The target is the Flp pilus assembly ATPase CpaF from an unclassified Microbacterium, possibly a single domain of it.

Target sequence: MMMSVDVPDPDVDAGQVIVSLTVFSADPIDQLASFGTERAAGESEHRYSLGTITFDQPDWNARIDQLESALDTLLDFLDPLPEAVLHAEGTVVRIFMTLPRGAETISARLVRRLANLNVTLWIDT

Starting nanobody, numbered sequentially rather than by an antibody scheme: QVQLAESGGGLVQAGGSLRLSCAASGRTDDILAMGWFRQAPGKERDFVAGIRLSDGSTYYADSVKGRFTITRDNYKNTLYLQMDSLKPEDTAVYYCKGTVWDYSSGRGYRVWGQGTLVTVSS

Here is the predicted structure of the unmutated complex.
């Protein structure tokens, strides 16, 4: 298990969910220049933090729907990016997720959307 | 709920300027981002410009960068698109979009305005 830099509050068993969308790129991305994100010292890539959604839902059935809605909402921040940018060598589009212990569901529709946008998932429980 | 209403469309000659407005009403504090999209006849709806409301970061489609400017007025809850150096290929119906996360219900949704027509003549 790899640690995320956005590691959440340790009370994940209480139903807390944190999801964030980050783009990493070897070269600057002009469409994201105003986000003010620059290459961190000692890193070989640029990092753009596009958005974060946090919610607390201890009911597993309701959390399935809320997680899907949160992911769909975050993915809208990719609207300005051309497909060529999303798929470029040296570009990584990633959703970081901190989830409560146990099982979560991601629908086939959302999996297809993630794949079409070339999005990877980093999941921390 | 959030509602959006566009205004400011019209007919303009190439090289001219136009300013579009999008008034937001309702639960406007729930809006995460706003933006402009356009749809030319026979084409799909394309992204034009957007703004992240948390910090005011703006982003633009390559085809409009340097010619269009997106701004907002927080007191009036109004999004603007200043369009300069207009070209015939900018002719389209322009739509305002809001991306909303309702923290009380834990659900996201999109809201669209009705659209406003911009025609740029040669």
């Amino acid at each position: 298990m790899m640690m995320s830099v956005d590691v959440p509050d340790p009370d994940v068993d209480a139903g807390q969910v944190i999801v964030s969308l980050t783009v990493f790129s070897a070269d600057p991305i002009d469409q994201l220049a105003s986000f003010g994100t620059e290459r961190a010292a000692g890193e070989s890539e640029h990092r753009y933090s596009l958005g974060t959604i946090t919610f607390d839902q201890p009911d597993w059935n309701a959390r399935i729907d809320q997680l899907e809605s949160a992911l769909d909402t975050l993915l809208d921040f990719l609207d300005p990016l051309p497909e060529a940018v999303l798929h470029a060598e040296g570009t990584v589009v990633r959703i970081f997720m901190t989830l409560p212990r146990g099982a979560e569901t991601i629908s086939a529709r959302l999996v297809r959307r993630l794949a079409n946008l070339n999005v990877t998932l980093w999941i921390d429980t | 709920q959030v509602q959006l209403a566009e205004s400011g469309g019209g007919l303009v000659q190439a090289g001219g300027s136009l300013r579009l407005s999008c008034a937001a009403s309702g639960r406007t504090d729930d809006i995460l981002a706003m933006g402009w999209f356009r749809q030319a006849p026979g084409k799909e709806r394309d992204f034009v410009a957007g703004i992240r409301l948390s910090d005011g970061s703006t982003y633009y489609a390559d085809s409009v960068k340097g010619r269009f400017t997106i701004t907002r007025d927080n007191y009036k809850n109004t999004l603007y698109l200043q369009m300069d150096s207009l070209k015939p290929e900018d002719t389209a119906v322009y739509y305002c979009k809001g991306t909303v996360w309702d923290y009380s219900s834990g659900r996201g949704y999109r809201v669209w305005g009705q659209g406003t027509l911009v025609t740029v003549s040669s």

Every structure and binding effect described here is computed, not measured.

In the binder's CDR3, G108 makes a backbone hydrogen bond to the target's helical S69. What does G108P do?

Prediction: The candidate is a far poorer predicted binder than the incumbent, the best design so far, and cannot be placed reliably on the target. This position may need glycine's small size or backbone freedom.

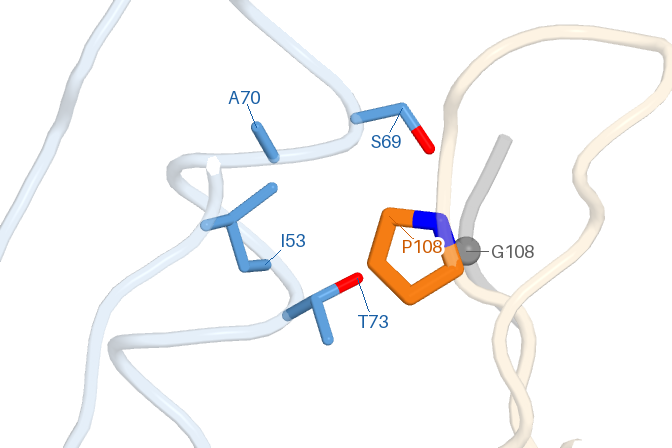
G108P overlaid on the incumbent's pose near S69 and T73, with the old side chain gray, the new one orange and target residues blue. In every panel, a dashed line is a polar contact in that particular model; only those that persist from model to model count as bonds in the text.

The backbone of G106, also in CDR3, hydrogen-bonds to the target's Q66. How does G106N fare?

Prediction: The change is predicted to be advantageous and joins the incumbent. Asparagine hydrogen-bonds to Q66 and rests against both it and target F55, although binder F37 loses contact with target D79. The side chain probably fills space that glycine leaves empty.

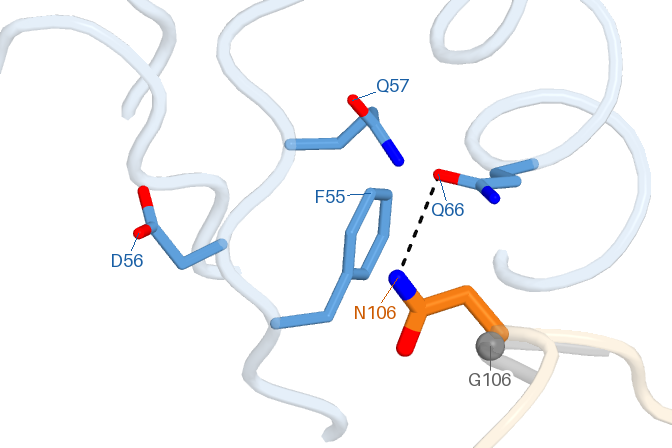
G106N with target F55, D56, Q57 and Q66.

K97 in CDR3 forms salt bridges with target D76 and D79. What follows from K97H?

Prediction: Histidine is predicted to be tolerated, with no gain, so lysine stays. H97 only grazes D79, but binder R110 gains a salt bridge to that aspartate, and binder F37 and F47 come against it. These contacts may make up for the lost pairings.

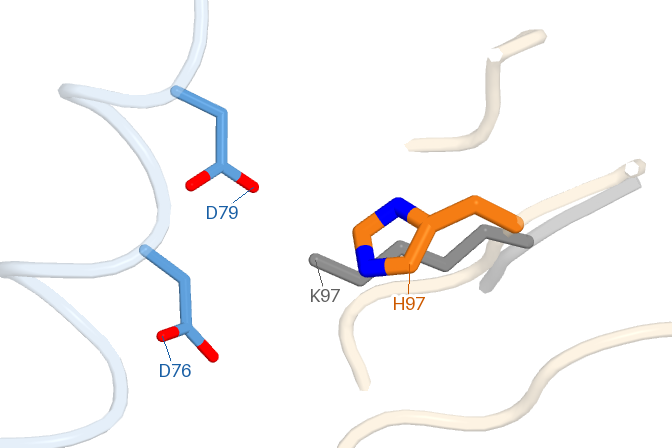
K97H with target D76 and D79.

L32 in CDR1 lies against I53 on a target strand. What is the effect of L32Y?

Prediction: This is a much poorer predicted binder. Tyrosine touches target I53 and F77 and hydrogen-bonds to the backbone of T52, while binder R110 loses its packing against target D76. The new contacts do not explain the drop, though the larger ring may disturb the surrounding fit.

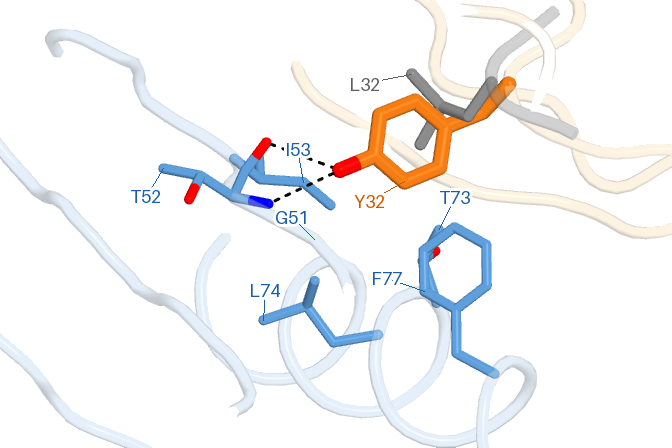
L32Y with target T52, I53 and F77.

S57 in CDR2 touches target S34 and F35 and hydrogen-bonds to the S34 backbone. How does S57A compare?

Prediction: Alanine gives a better predicted binder and is carried forward. It touches both residues without the hydrogen bond, and binder R107 loses its salt bridge to target D65. A small nonpolar group may suit the F35 ring better than a hydroxyl does.

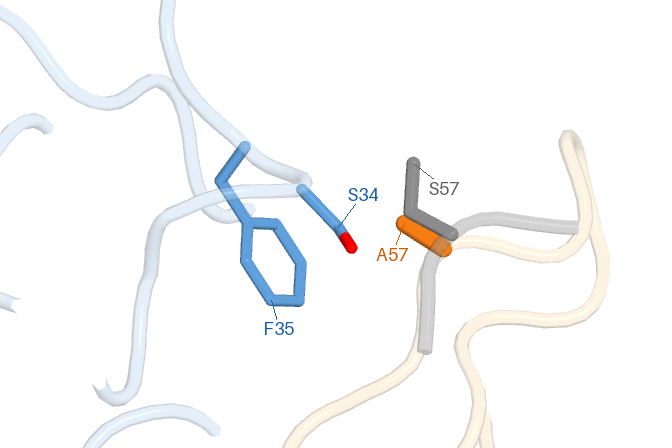
S57A with target S34 and F35.

R52 in CDR2 lies against target F35 and F77 and hydrogen-bonds to the backbone of S49 and L50. What happens with R52V?

Prediction: The change is predicted to be severely damaging, leaving no dependable binding arrangement. Valine is nonpolar and short, so it presumably cannot replace arginine's bonds to the strand.

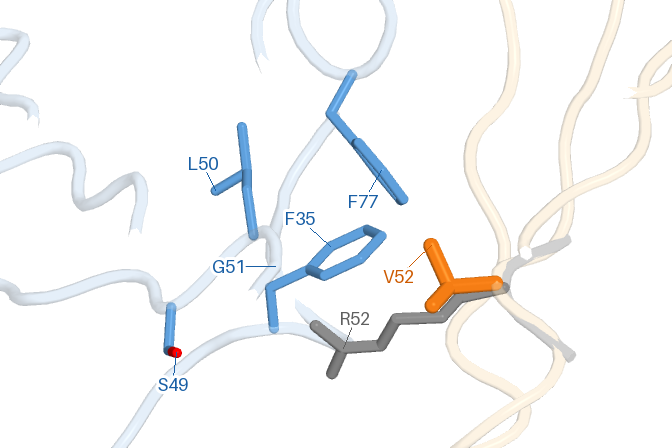
R52V overlaid on the incumbent's pose near target F35, S49, L50 and F77.

T99 in CDR3 makes only slight contact with target T73 and D76. What does T99K bring?

Prediction: A far poorer predicted binder results, with no trustworthy placement. Although lysine could in principle pair with D76, there is probably too little room for it against the helix.

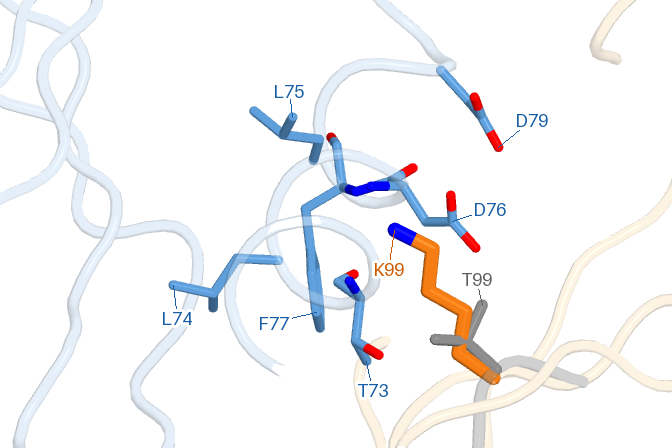
T99K overlaid on the incumbent's pose near target T73, D76 and D79.

Binder R52 spans the target's F35 and F77 rings and the S49–L50 backbone. How does R52K fare?

Prediction: Lysine is predicted to be highly damaging, and the complex becomes uncertain. Positive charge alone appears insufficient. Arginine's flat guanidinium group can donate hydrogen bonds in several directions while lying against a ring.

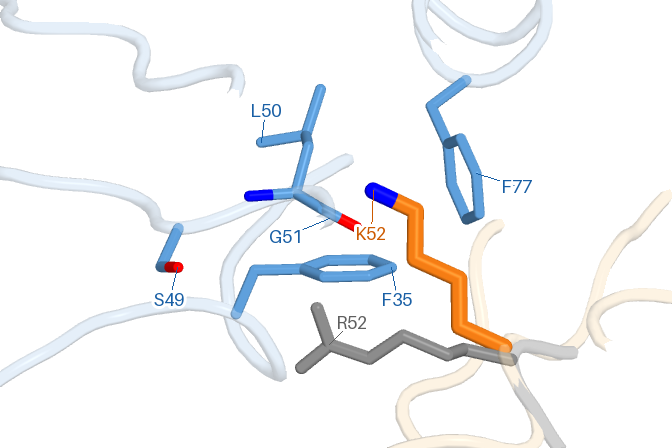
R52K overlaid on the incumbent's pose near target F35, S49, L50 and F77.

With the same arginine bonded to the target's S49 and L50 backbone, what is the effect of R52E?

Prediction: This candidate is also a much poorer predicted binder, without a credible docked structure. Glutamate cannot donate hydrogen bonds to backbone carbonyls, which strengthens the inference that this site needs arginine's particular geometry.

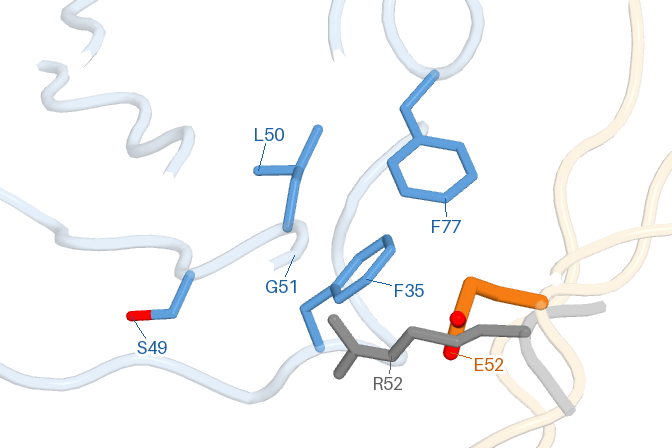
R52E with target F35, S49, L50 and F77.

Binder G108 meets target S69 through its backbone. What follows from G108H?

Prediction: Histidine is predicted to be very damaging, and its position on the target is unresolved. Unlike proline, it keeps the backbone NH, so crowding or an unsuitable loop shape is the likelier shared problem.

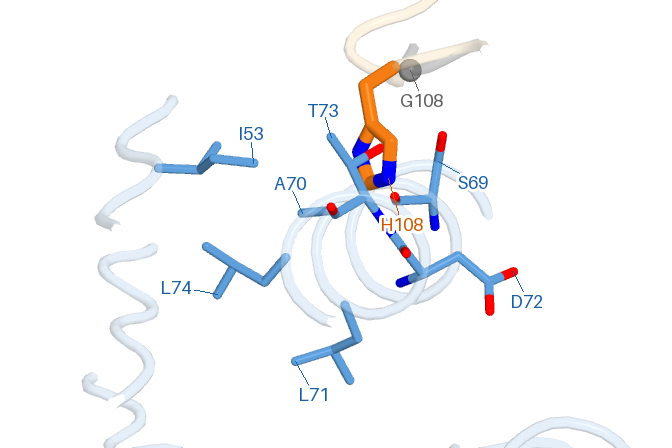
G108H overlaid on the incumbent's pose near target S69, D72 and T73.

Binder T99 lightly brushes target T73 and D76. How does T99H compare?

Prediction: It is a poorer predicted binder. Histidine presses against D76 and F77, but binder K97 loses its salt bridge to D76, R110 its packing there, and R52 its contact with F77. The extra bulk seems to displace useful neighbors.

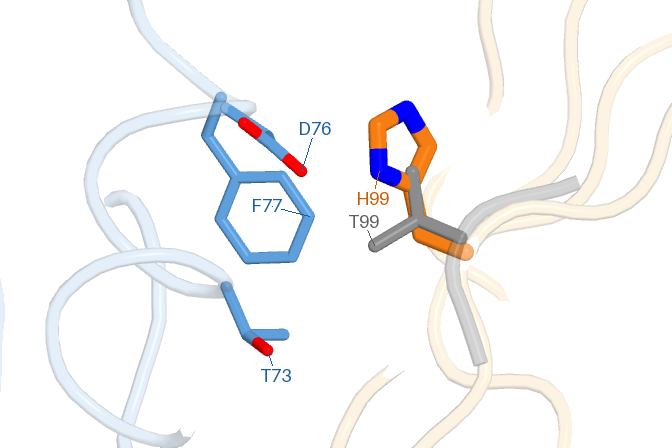
T99H with target T73, D76 and F77.

Binder G108 holds its backbone within hydrogen-bonding distance of target S69. What does G108A do?

Prediction: Even one methyl group is predicted to be severely damaging, and no reliable complex emerges. The loop apparently needs either glycine's close approach or backbone angles that other residues resist.

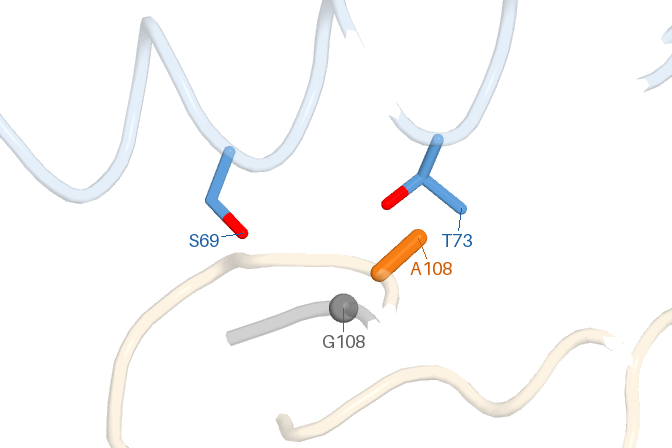
G108A overlaid on the incumbent's pose near target S69 and T73.

S105 in CDR3 makes a backbone hydrogen bond to target Q66. What happens with S105K?

Prediction: The change is predicted to be tolerated, and the incumbent stands. Lysine keeps the backbone bond and adds no contact, suggesting that the side chain matters little here.

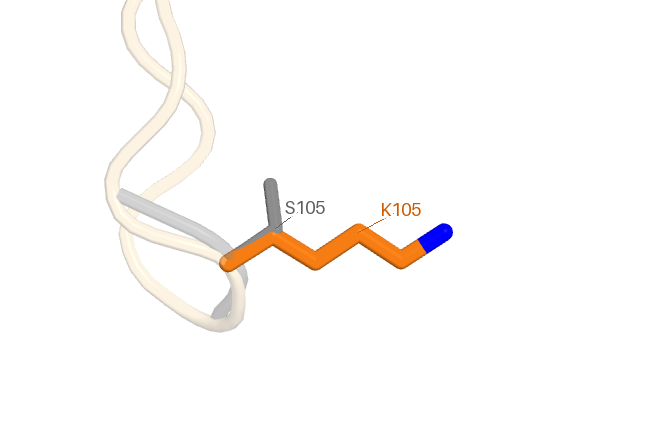
S105K, with no target residue near enough to draw.

Y59 in CDR2 rests against target F35 and P80. How does Y59S fare?

Prediction: The candidate is a better predicted binder and becomes the incumbent. Serine keeps only the P80 contact. Elsewhere, binder T99 settles against target D76 and hydrogen-bonds to it, while binder K65 loses its bond to the backbone of target D30. Removing the ring may let the nanobody sit more snugly on the helix.

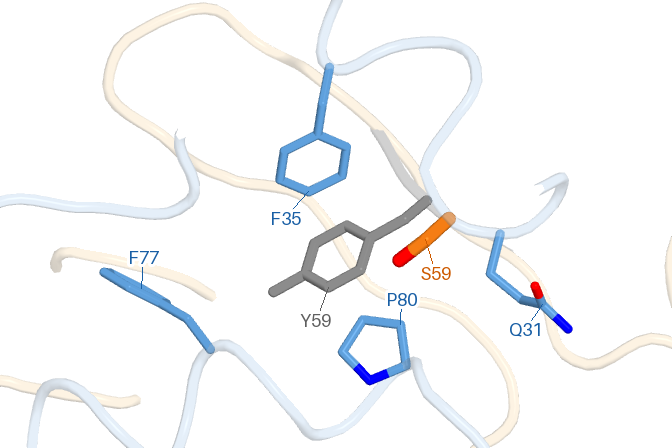
Y59S with target Q31, F35, F77 and P80.

Binder A57 now sits against target F35. What is the effect of A57D?

Prediction: Aspartate is predicted to be damaging, despite touching target S34 and F35 and hydrogen-bonding to the G36 backbone. As with serine, a hydrogen bond may not repay the cost of shielding a polar group from water beside the ring.

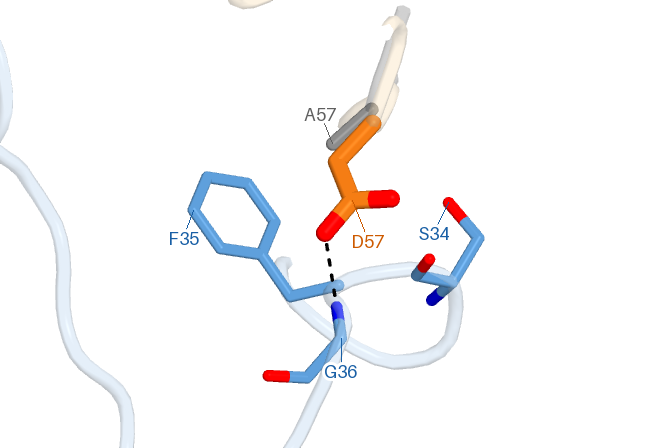
A57D with target S34, F35 and G36.

R110 in CDR3 lies against target D76 and forms a salt bridge with it, close to the positively charged target R113. What does R110I bring?

Prediction: Predicted binding is about unchanged, so arginine stays. Isoleucine touches D76 without the salt bridge. Binder K97 and T99 lose their polar links to D76, and N106 its bond to the backbone of target D56. Relief from repulsion by R113 may offset these losses.

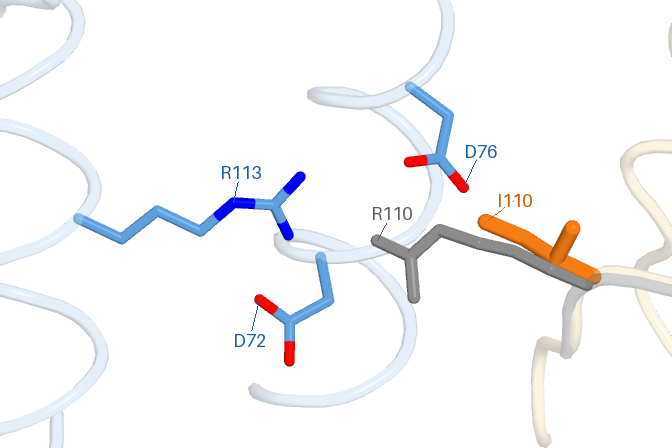
R110I with target D72, D76 and R113.

Binder R110 pairs with target D76 while sitting near R113. How does R110L compare?

Prediction: Leucine is likewise predicted to be tolerated, and is not adopted. It keeps contact with D76 without the wider losses seen with isoleucine. Arginine's attraction and repulsion here may roughly cancel.

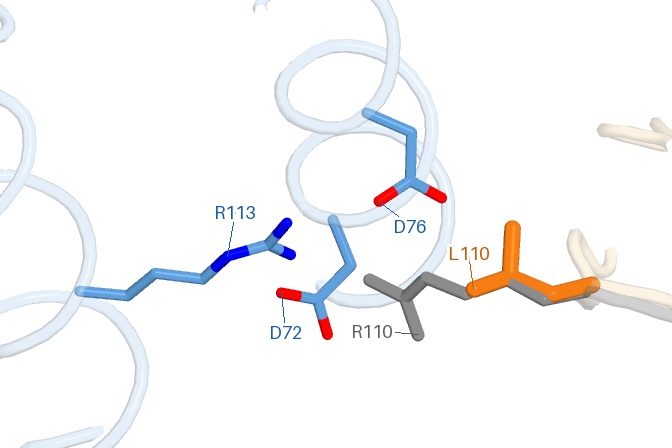
R110L with target D72, D76 and R113.

Binder N106 touches target F55 and Q66 and hydrogen-bonds to Q66 and the D56 backbone. What follows from N106S?

Prediction: Serine makes a comparable predicted binder, and asparagine is retained. S106 still touches F55 and Q66 but forms neither hydrogen bond, so filling this space probably matters more than those bonds.

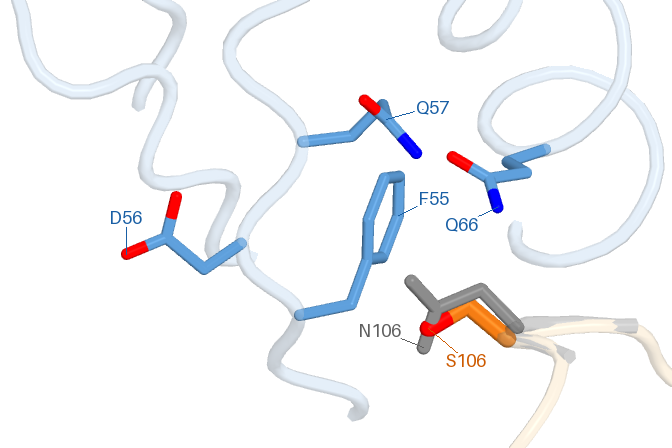
N106S with target F55, D56, Q57 and Q66.

The best design overall combines S57A, Y59S and G106N. It is a far better predicted binder than the starting nanobody, and its interface is modelled with confidence.

Final sequence: QVQLAESGGGLVQAGGSLRLSCAASGRTDDILAMGWFRQAPGKERDFVAGIRLSDGATSYADSVKGRFTITRDNYKNTLYLQMDSLKPEDTAVYYCKGTVWDYSSNRGYRVWGQGTLVTVSS

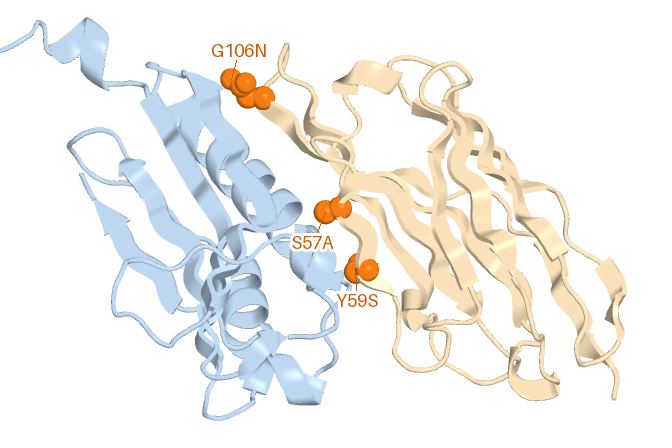
The final complex, with the target pale blue, the binder pale orange and the changed side chains as orange spheres.

For this target, the predictions favor keeping binder R52 against target F35 and the S49–L50 backbone, and binder G108 against target S69. Every replacement tried at either position is predicted to be severely damaging. Binder W101 covers target I53, F55, S69, A70 and T73, while binder F37 and F47 meet the D79–P80 region, although these aromatic residues are never varied.

Elsewhere in the binder, the predictions favor modest size: alanine at 57, serine at 59, threonine at 99, leucine over tyrosine at 32, and asparagine or serine at 106 to reach target F55 and Q66. Binder K97 and R110 pair with the target's acidic helix face, but either charge alone appears replaceable, and position 105 accepts lysine. The choices to avoid are added bulk at 32 or 99, a negative charge at 57, and the loss of R52 or G108, since extra contacts do not by themselves improve predicted binding.